The target was a bacterial 3-dehydroquinate dehydratase, with this sequence: MKVLIIHGPNMNLLGKHSQARLTLDKLNRSIRRFSREQSIQIKIFQTHDEAKVVTLLQRNRNKVDGVIISLGSWHPYAYTLLDTLKLINLPYRVVENKIIAKQYIEKTIFKLKNIIQNEDFEKAYIQGIKQVLNQ

The binder began as this nanobody: QVQLVESGGGLVQPGGSLRLSCAASGSIAAFSKVGWYRQAPGEQRESVASMVGLHLILYADSVKGRFTISRDNAKNTVALQMNSLKPEDTAVYYCHAIRPEGHKRYPYWGQGTQVTVSS

Predicted starting complex, target first:
């Protein structure tokens, strides 16, 4: 089983200007450790470019079994992303830190059933991986 | 070509137990996912239980604590032990597997076995 993981806007700055201990590098290490322990293949990307995410989704649509994506500020506006996810018809979950993303999720165009919120970002990603692989 | 054949379905009273078995014609070690789906009349097919990779076992919330998936690599079978059965568990149960081949994913389905839980 293979999962495409996309970290959205500002995830490269995770933990770099706050008292939070989690950085993107630590998050990616946790995800990779989980994946090795469970023999799951993963691809991880981070980008601020919505169009690059659309391209990644299309290029990988026949190569992966599910998609994990953090949207952040894309929540109210990413119609093209949402349309692409519907067209490729892959299991997906949006994953967010509950505290950081609160205001964006209030205005989301995405269905709440497809969104995992957790105070622990690592748990949100791991739960998302489990849910897309069980769909 | 992989063939999946289910057995063990039937009629049972609420609170009863059934054990489903799925025999595979190929090695189950070659599958990246094996598991059970179910479909009740008028509903979409849903995942019940699956084994992913080496150690990951996943259950639908509605069956956690009542159902147990297992495999026997020597017999090339996957089993679903269903305990504390409820009328809402009534469905056709399908064995499902995914075999990776390069970057492609090949899904396989059994013909299904009926499970009926009636008072």
């Amino acid at each position: 089983m293979k999962v495409l993981i996309i970290h959205g806007p500002n995830m490269n700055l995770l933990g770099k200007h706050s008292q939070a201990r989690l950085t993107l590098d630590k998050l990616n290490r946790s995800i990779r450790r989980f994946s090795r322990e469970q023999s799951i293949q993963i691809k991880i990307f981070q980008t601020h470019d919505e169009a690059k995410v659309v391209t990644l989704l299309q290029r990988n649509r026949n190569k992966v079994d599910g998609v994990i994506i953090s949207l952040g500020s894309w929540h109210p506006y990413a119609y093209t992303l949402l349309d692409t996810l519907k067209l490729i018809n892959l299991p997906y979950r949006v994953v967010e830190n509950k505290i950081i993303a609160k205001q964006y999720i209030e205005k989301t165009i995405f269905k709440l059933k497809n969104i995992i919120q957790n105070e622990d970002f690592e748990k949100a990603y791991i739960q998302g991986i489990k849910q897309v692989l069980n769909q | 070509q992989v063939q999946l054949v289910e057995s063990g379905g039937g009629l049972v009273q609420p609170g009863g137990s059934l054990r489903l078995s799925c025999a595979a014609s190929g090695s189950i070690a070659a599958f990246s996912k094996v598991g059970w789906y179910r479909q009740a009349p008028g509903e979409q097919r849903e995942s019940v239980a699956s084994m992913v990779g080496l150690h990951l076992i996943l259950y639908a919330d509605s069956v956690k604590g009542r159902f147990t998936i297992s495999r026997d690599n020597a017999k090339n079978t996957v089993a679903l032990q269903m305990n504390s059965l409820k009328p809402e568990d009534t469905a056709v149960y399908y064995c499902h597997a995914i075999r990776p081949e390069g970057h492609k994913r090949y899904p396989y389905w059994g013909q299904g076995t009926q499970v009926t839980v009636s008072s």

The site brought together the target's N-terminal M1, a helix end and loop from E37 to I40, a loop carrying K63 and D65, and the C-terminal stretch from K130 to Q135. The nanobody met it with all three CDR loops and some framework. Numbering here runs sequentially along each chain and follows no antibody scheme.

Every structure and every effect on binding was computed, and none was measured. Each mutant was made from the incumbent, the best design up to that point.

The first mutant carried L56Q in CDR2. The leucine had rested against target Q38 and K130, with its backbone hydrogen-bonded to Q38. It ranked far lower than the starting design. No reliable binding pose emerged, but leucine probably suited the greasy stems of those target side chains better than a polar amide did.

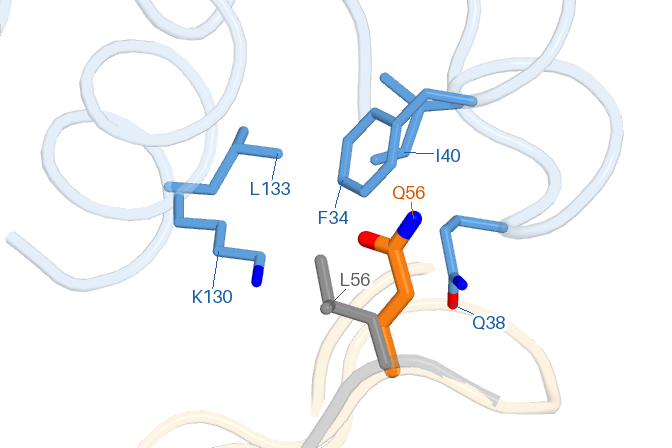
L56Q overlaid on the earlier pose near target Q38, I40 and K130, with the old side chain gray, the new one orange and target residues blue. Dashes in these pictures mark polar contacts in a single prediction; a bond that most other predictions lack is treated as absent in the text.

Next came G53S and H55N, also in CDR2. The glycine had only grazed target Q38 and S39, and the histidine E37 and Q38. The pair ranked higher and became the incumbent. Binder S53 hydrogen-bonded to the Q38 backbone and sat against S39, while N55 lay on Q38 and bonded to S39 and the E37 backbone. These small polar side chains seemed to fit the exposed helix end well enough to offset contacts lost by binder V52, L54 and the L56 backbone, though neither swap could be credited alone.

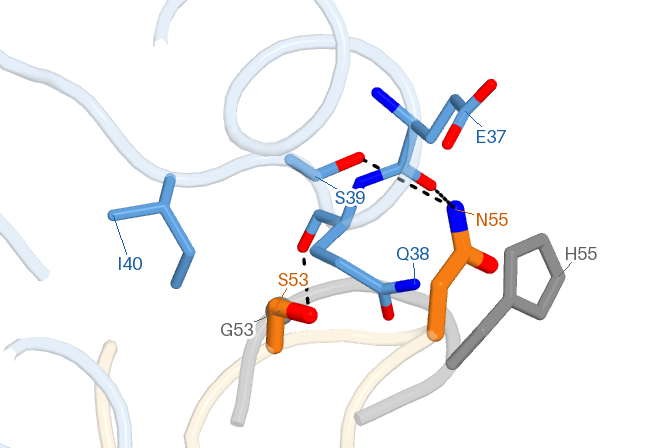
G53S and H55N beside target E37, Q38, S39 and I40.

N55Y then put an aromatic ring in place of the asparagine that bonded to target E37 and S39. The ranking hardly moved, and N55 stayed. Tyrosine lay against Q38 and S39 without those hydrogen bonds, so either its packing compensated or the bonds had been worth little.

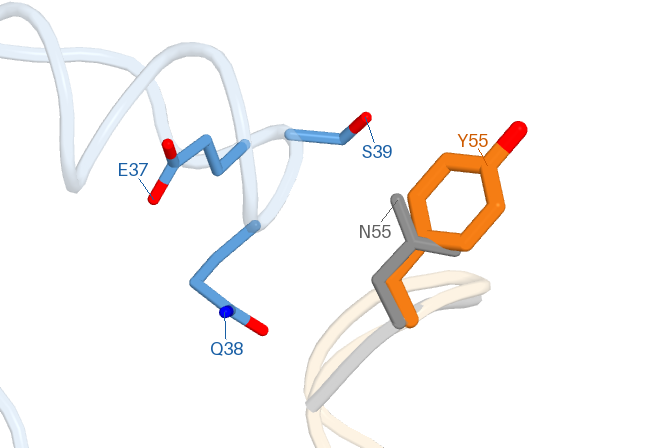
N55Y with target E37, Q38 and S39.

In CDR3, R105A removed an arginine that had leaned on target D65 and formed a salt bridge with it. This mutant ranked far below the incumbent. Alanine scarcely reached D65, which suggested that a long, positively charged partner for that aspartate mattered greatly to predicted binding.

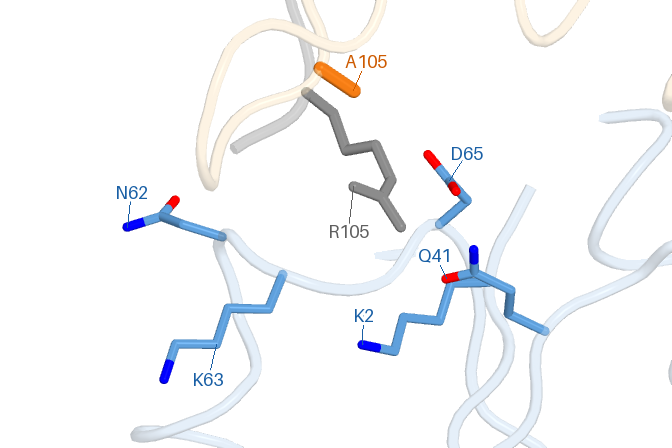
R105A near target K2, N62, K63 and D65.

N55A trimmed the binder's asparagine, with its bonds to target E37 and S39, down to a methyl group. It ranked about level with the incumbent and was not adopted. Alanine kept only the contact with Q38. With both tyrosine and alanine tolerated, the asparagine's hydrogen bonds looked dispensable, perhaps because water served those exposed groups equally well. That hinted at S53 as the more useful half of the earlier pair.

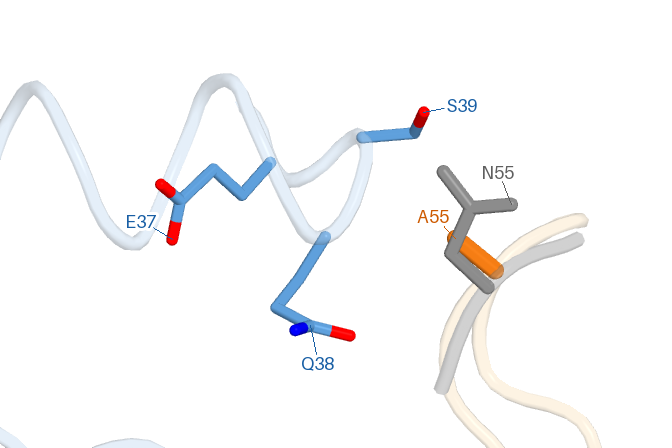
N55A next to target E37, Q38 and S39.

Another mutant combined V34I in CDR1 with I98K and P100I in CDR3. Of the old residues, only I98 had steadily touched the target, at M1. The combination ranked higher, and all three swaps were carried forward. Binder K98 formed a salt bridge with D65, I100 took over the packing against M1, and I34 made no lasting contact. Binder V52 also regained M1, and R105 settled against target K63 and V64. The likely advantage was more positive charge at D65 with the methionine still covered, but the swaps were not tested separately.

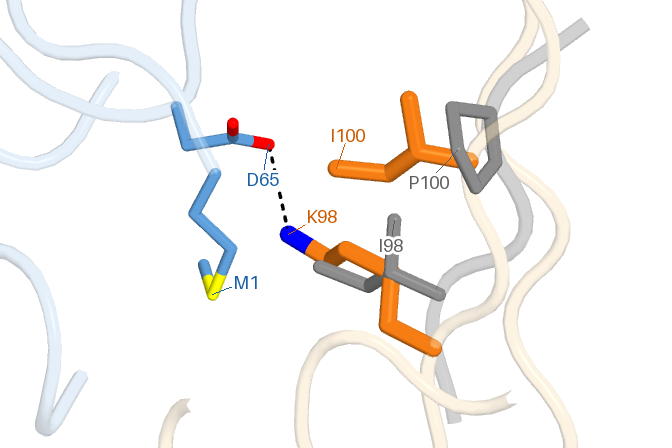
I98K and P100I with target M1 and D65.

S32L, S53D and R105H changed all three CDRs at once. Binder S32 had touched target M1, S53 had touched S39, and R105 had lain along K63 to D65, making its salt bridge and a bond to the K63 backbone. The result ranked far lower. There was no trustworthy pose to inspect. Losing the arginine was a plausible cause, given R105A, though bulk at 32 or a negative charge near target E37 could have contributed.

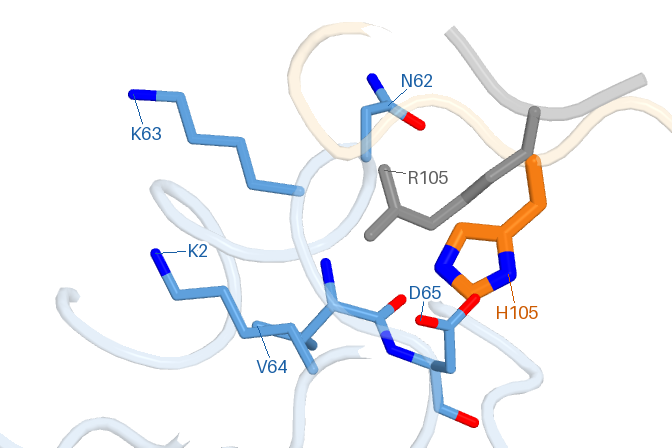
R105H overlaid on the earlier pose, near target K63, V64 and D65.

L58P replaced a CDR2 leucine that had nestled against target K130, L133 and N134. It ranked far lower than the incumbent. Proline still met K130 and N134 but missed L133, and new contacts from binder K33, S53 and L56 did not make up the difference. The hydrophobic contact between the leucines probably mattered, and proline may also have strained the binder's strand.

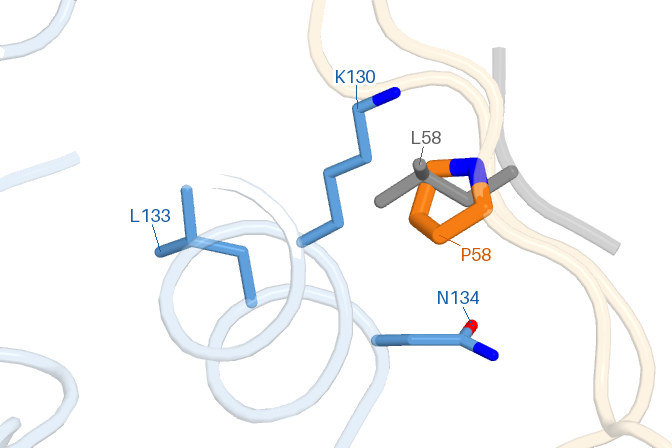
L58P against target K130, L133 and N134.

I100M and R105H were tried together, altering the isoleucine on target M1 and the arginine on the K63 to D65 loop. The incumbent stayed, as this mutant ranked far lower. Binder M100 found no steady contact, and H105 touched and hydrogen-bonded to D65 without a salt bridge. Binder K33 also came away from M1, and S47 loosened from N134. Histidine, shorter and mostly neutral, was probably a poor substitute for arginine even with K98 present, although the methionine swap may have shared the blame.

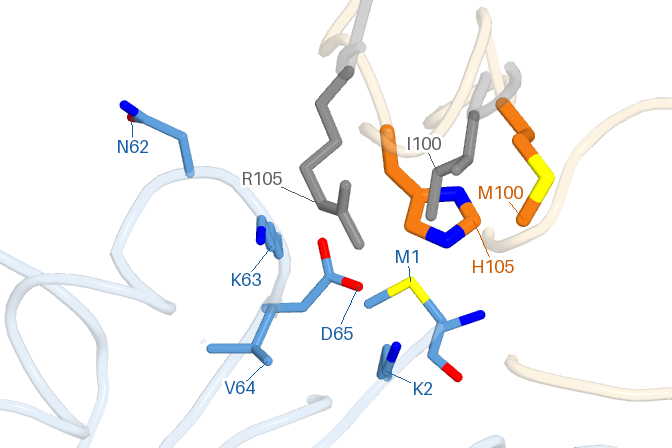
I100M and R105H with target M1, K63, V64 and D65.

K33Q changed a CDR1 lysine that had lain against target M1 and hydrogen-bonded to the backbones of L133 and Q135. This single swap ranked far lower. Glutamine kept M1 and L133 but lost Q135, while binder S47 and S50 lost hydrogen bonds to N134. Lysine's reach and charge likely suited the end of the target's last helix, where backbone carbonyls are left exposed, and may have steadied the neighboring contacts.

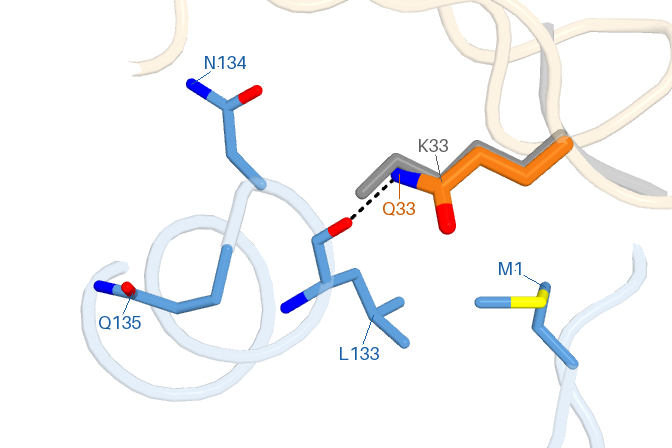
K33Q among target M1, L133, N134 and Q135.

The next mutant carried S53G, N55G and R99E. Binder S53 had rested on target S39, N55 had met Q38 and the E37 backbone, and R99 had made no steady contact. Together the swaps ranked far lower. The glycines only skimmed the target, and E99 stayed clear of it. Farther off, binder K33 shifted from M1 and L133 to N134, and a bond to the Q135 backbone passed from binder Y37 to K98. A floppier CDR2 or the charge reversal in CDR3 could each have unsettled the fit.

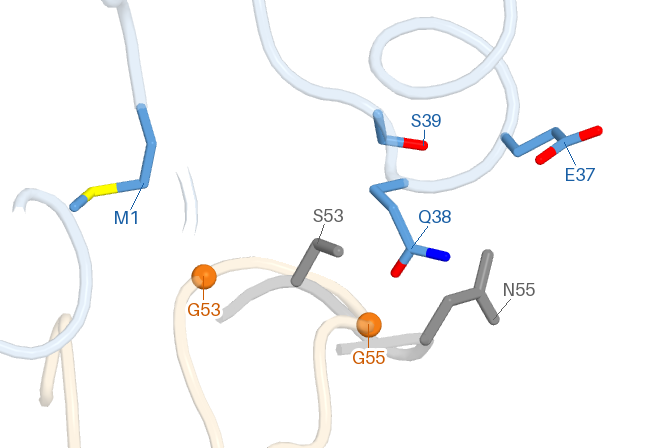
S53G and N55G near target M1, E37, Q38 and S39.

S50N lengthened a CDR2 residue that had hydrogen-bonded to target N134. It ranked higher and took over as the incumbent. Asparagine bonded to the same partner, and binder V52 lost its contact with M1. The amide may have offered better geometry, but the contacts did not explain the gain.

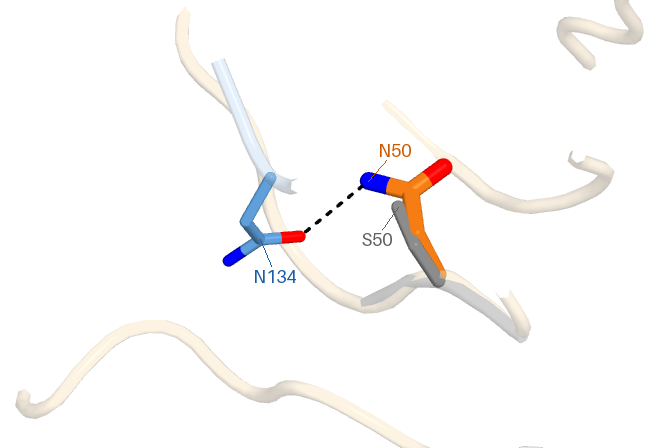
S50N facing target N134.

I100W and H103L followed in CDR3, where the isoleucine had covered target M1 and the histidine had just brushed N62. This pair ranked far below the incumbent. Tryptophan left M1 for N62, K63 and D65, hydrogen-bonding to the aspartate, while L103 remained marginal. Binder R105 lost its hold on K63 and V64. The large ring apparently crowded the arginine's territory while abandoning a useful hydrophobic contact, though its effect was not separated from the leucine's.

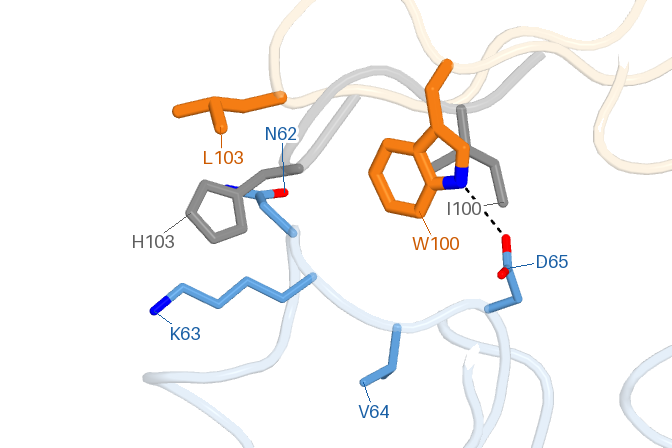
I100W and H103L near target N62 to D65, with the old binder overlaid on the new pose.

H103G removed that same histidine side chain, with its faint contact to target N62. The mutant ranked higher and was kept. Glycine was only loosely near N62 and K63, and over in CDR2, binder S53 picked up contact with S39. The local contacts offered no clear reason, though glycine may have let CDR3 adopt a more comfortable turn.

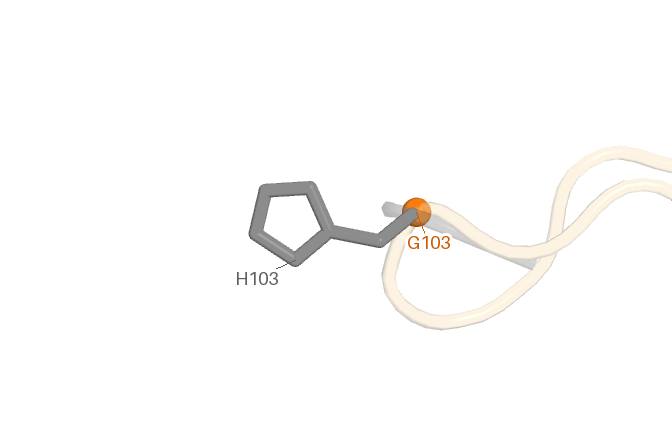
H103G in the binder, with no target residue close enough to be drawn.

N50E, S53F and N55S came together in CDR2. Binder N50 had bonded to target N134, S53 to the Q38 backbone, and N55 to S39 and the E37 backbone. Against the incumbent, the mutant ranked far lower. Its pose was too uncertain to read contacts from. Since position 55 had tolerated both alanine and tyrosine, the charge at 50 and the bulky ring at 53 were the likelier causes.

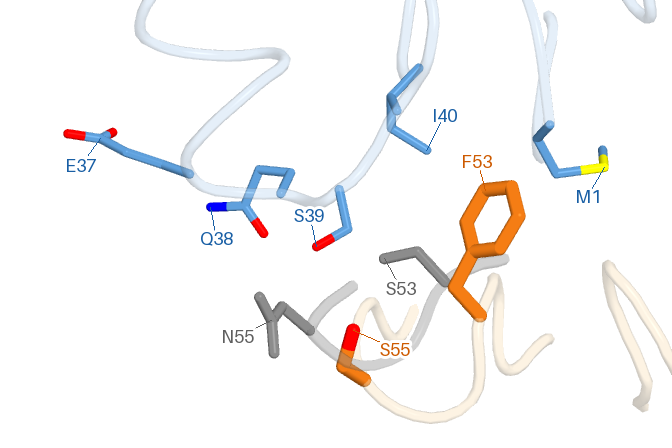
S53F and N55S overlaid on the earlier pose, near target M1 and E37 to I40.

The best design overall was therefore the H103G mutant, which also carried V34I, S50N, G53S, H55N, I98K and P100I. It ranked far higher than the starting nanobody, and its interface was predicted with confidence. Its sequence was: QVQLVESGGGLVQPGGSLRLSCAASGSIAAFSKIGWYRQAPGEQRESVANMVSLNLILYADSVKGRFTISRDNAKNTVALQMNSLKPEDTAVYYCHAKRIEGGKRYPYWGQGTQVTVSS

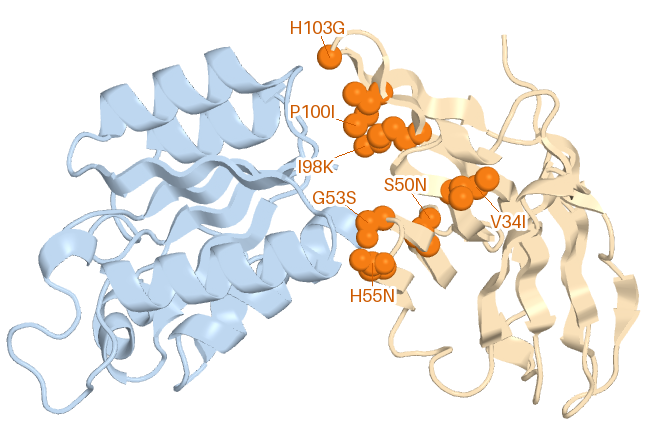
The whole final complex, with the target pale blue, the binder pale orange and side chains that differ from the start as orange spheres.

For a binder to this site, the predictions favored long, positively charged side chains in two places: R105, joined by K98, at target D65, and K33 at the backbone of target L133 and Q135. They favored medium-sized hydrophobic residues alongside, with binder L56 on Q38 and I40, L58 on K130, L133 and N134, and I100 on M1. Neutral hydrogen-bonding groups completed the fit, with binder N50 and S47 at N134, Y37 at Q135, and a small serine at 53 facing Q38 and S39. Binder position 55 was forgiving, and glycine was preferred to histidine at 103.

The clearest things to avoid were removing the charged side chains at binder positions 33 and 105, making 56 polar, and putting proline at 58. The predictions also went against methionine or tryptophan at 100, bulk at 53, paired glycines at 53 and 55, and acidic residues at 50, 53 or 99, although those swaps were only seen in combinations.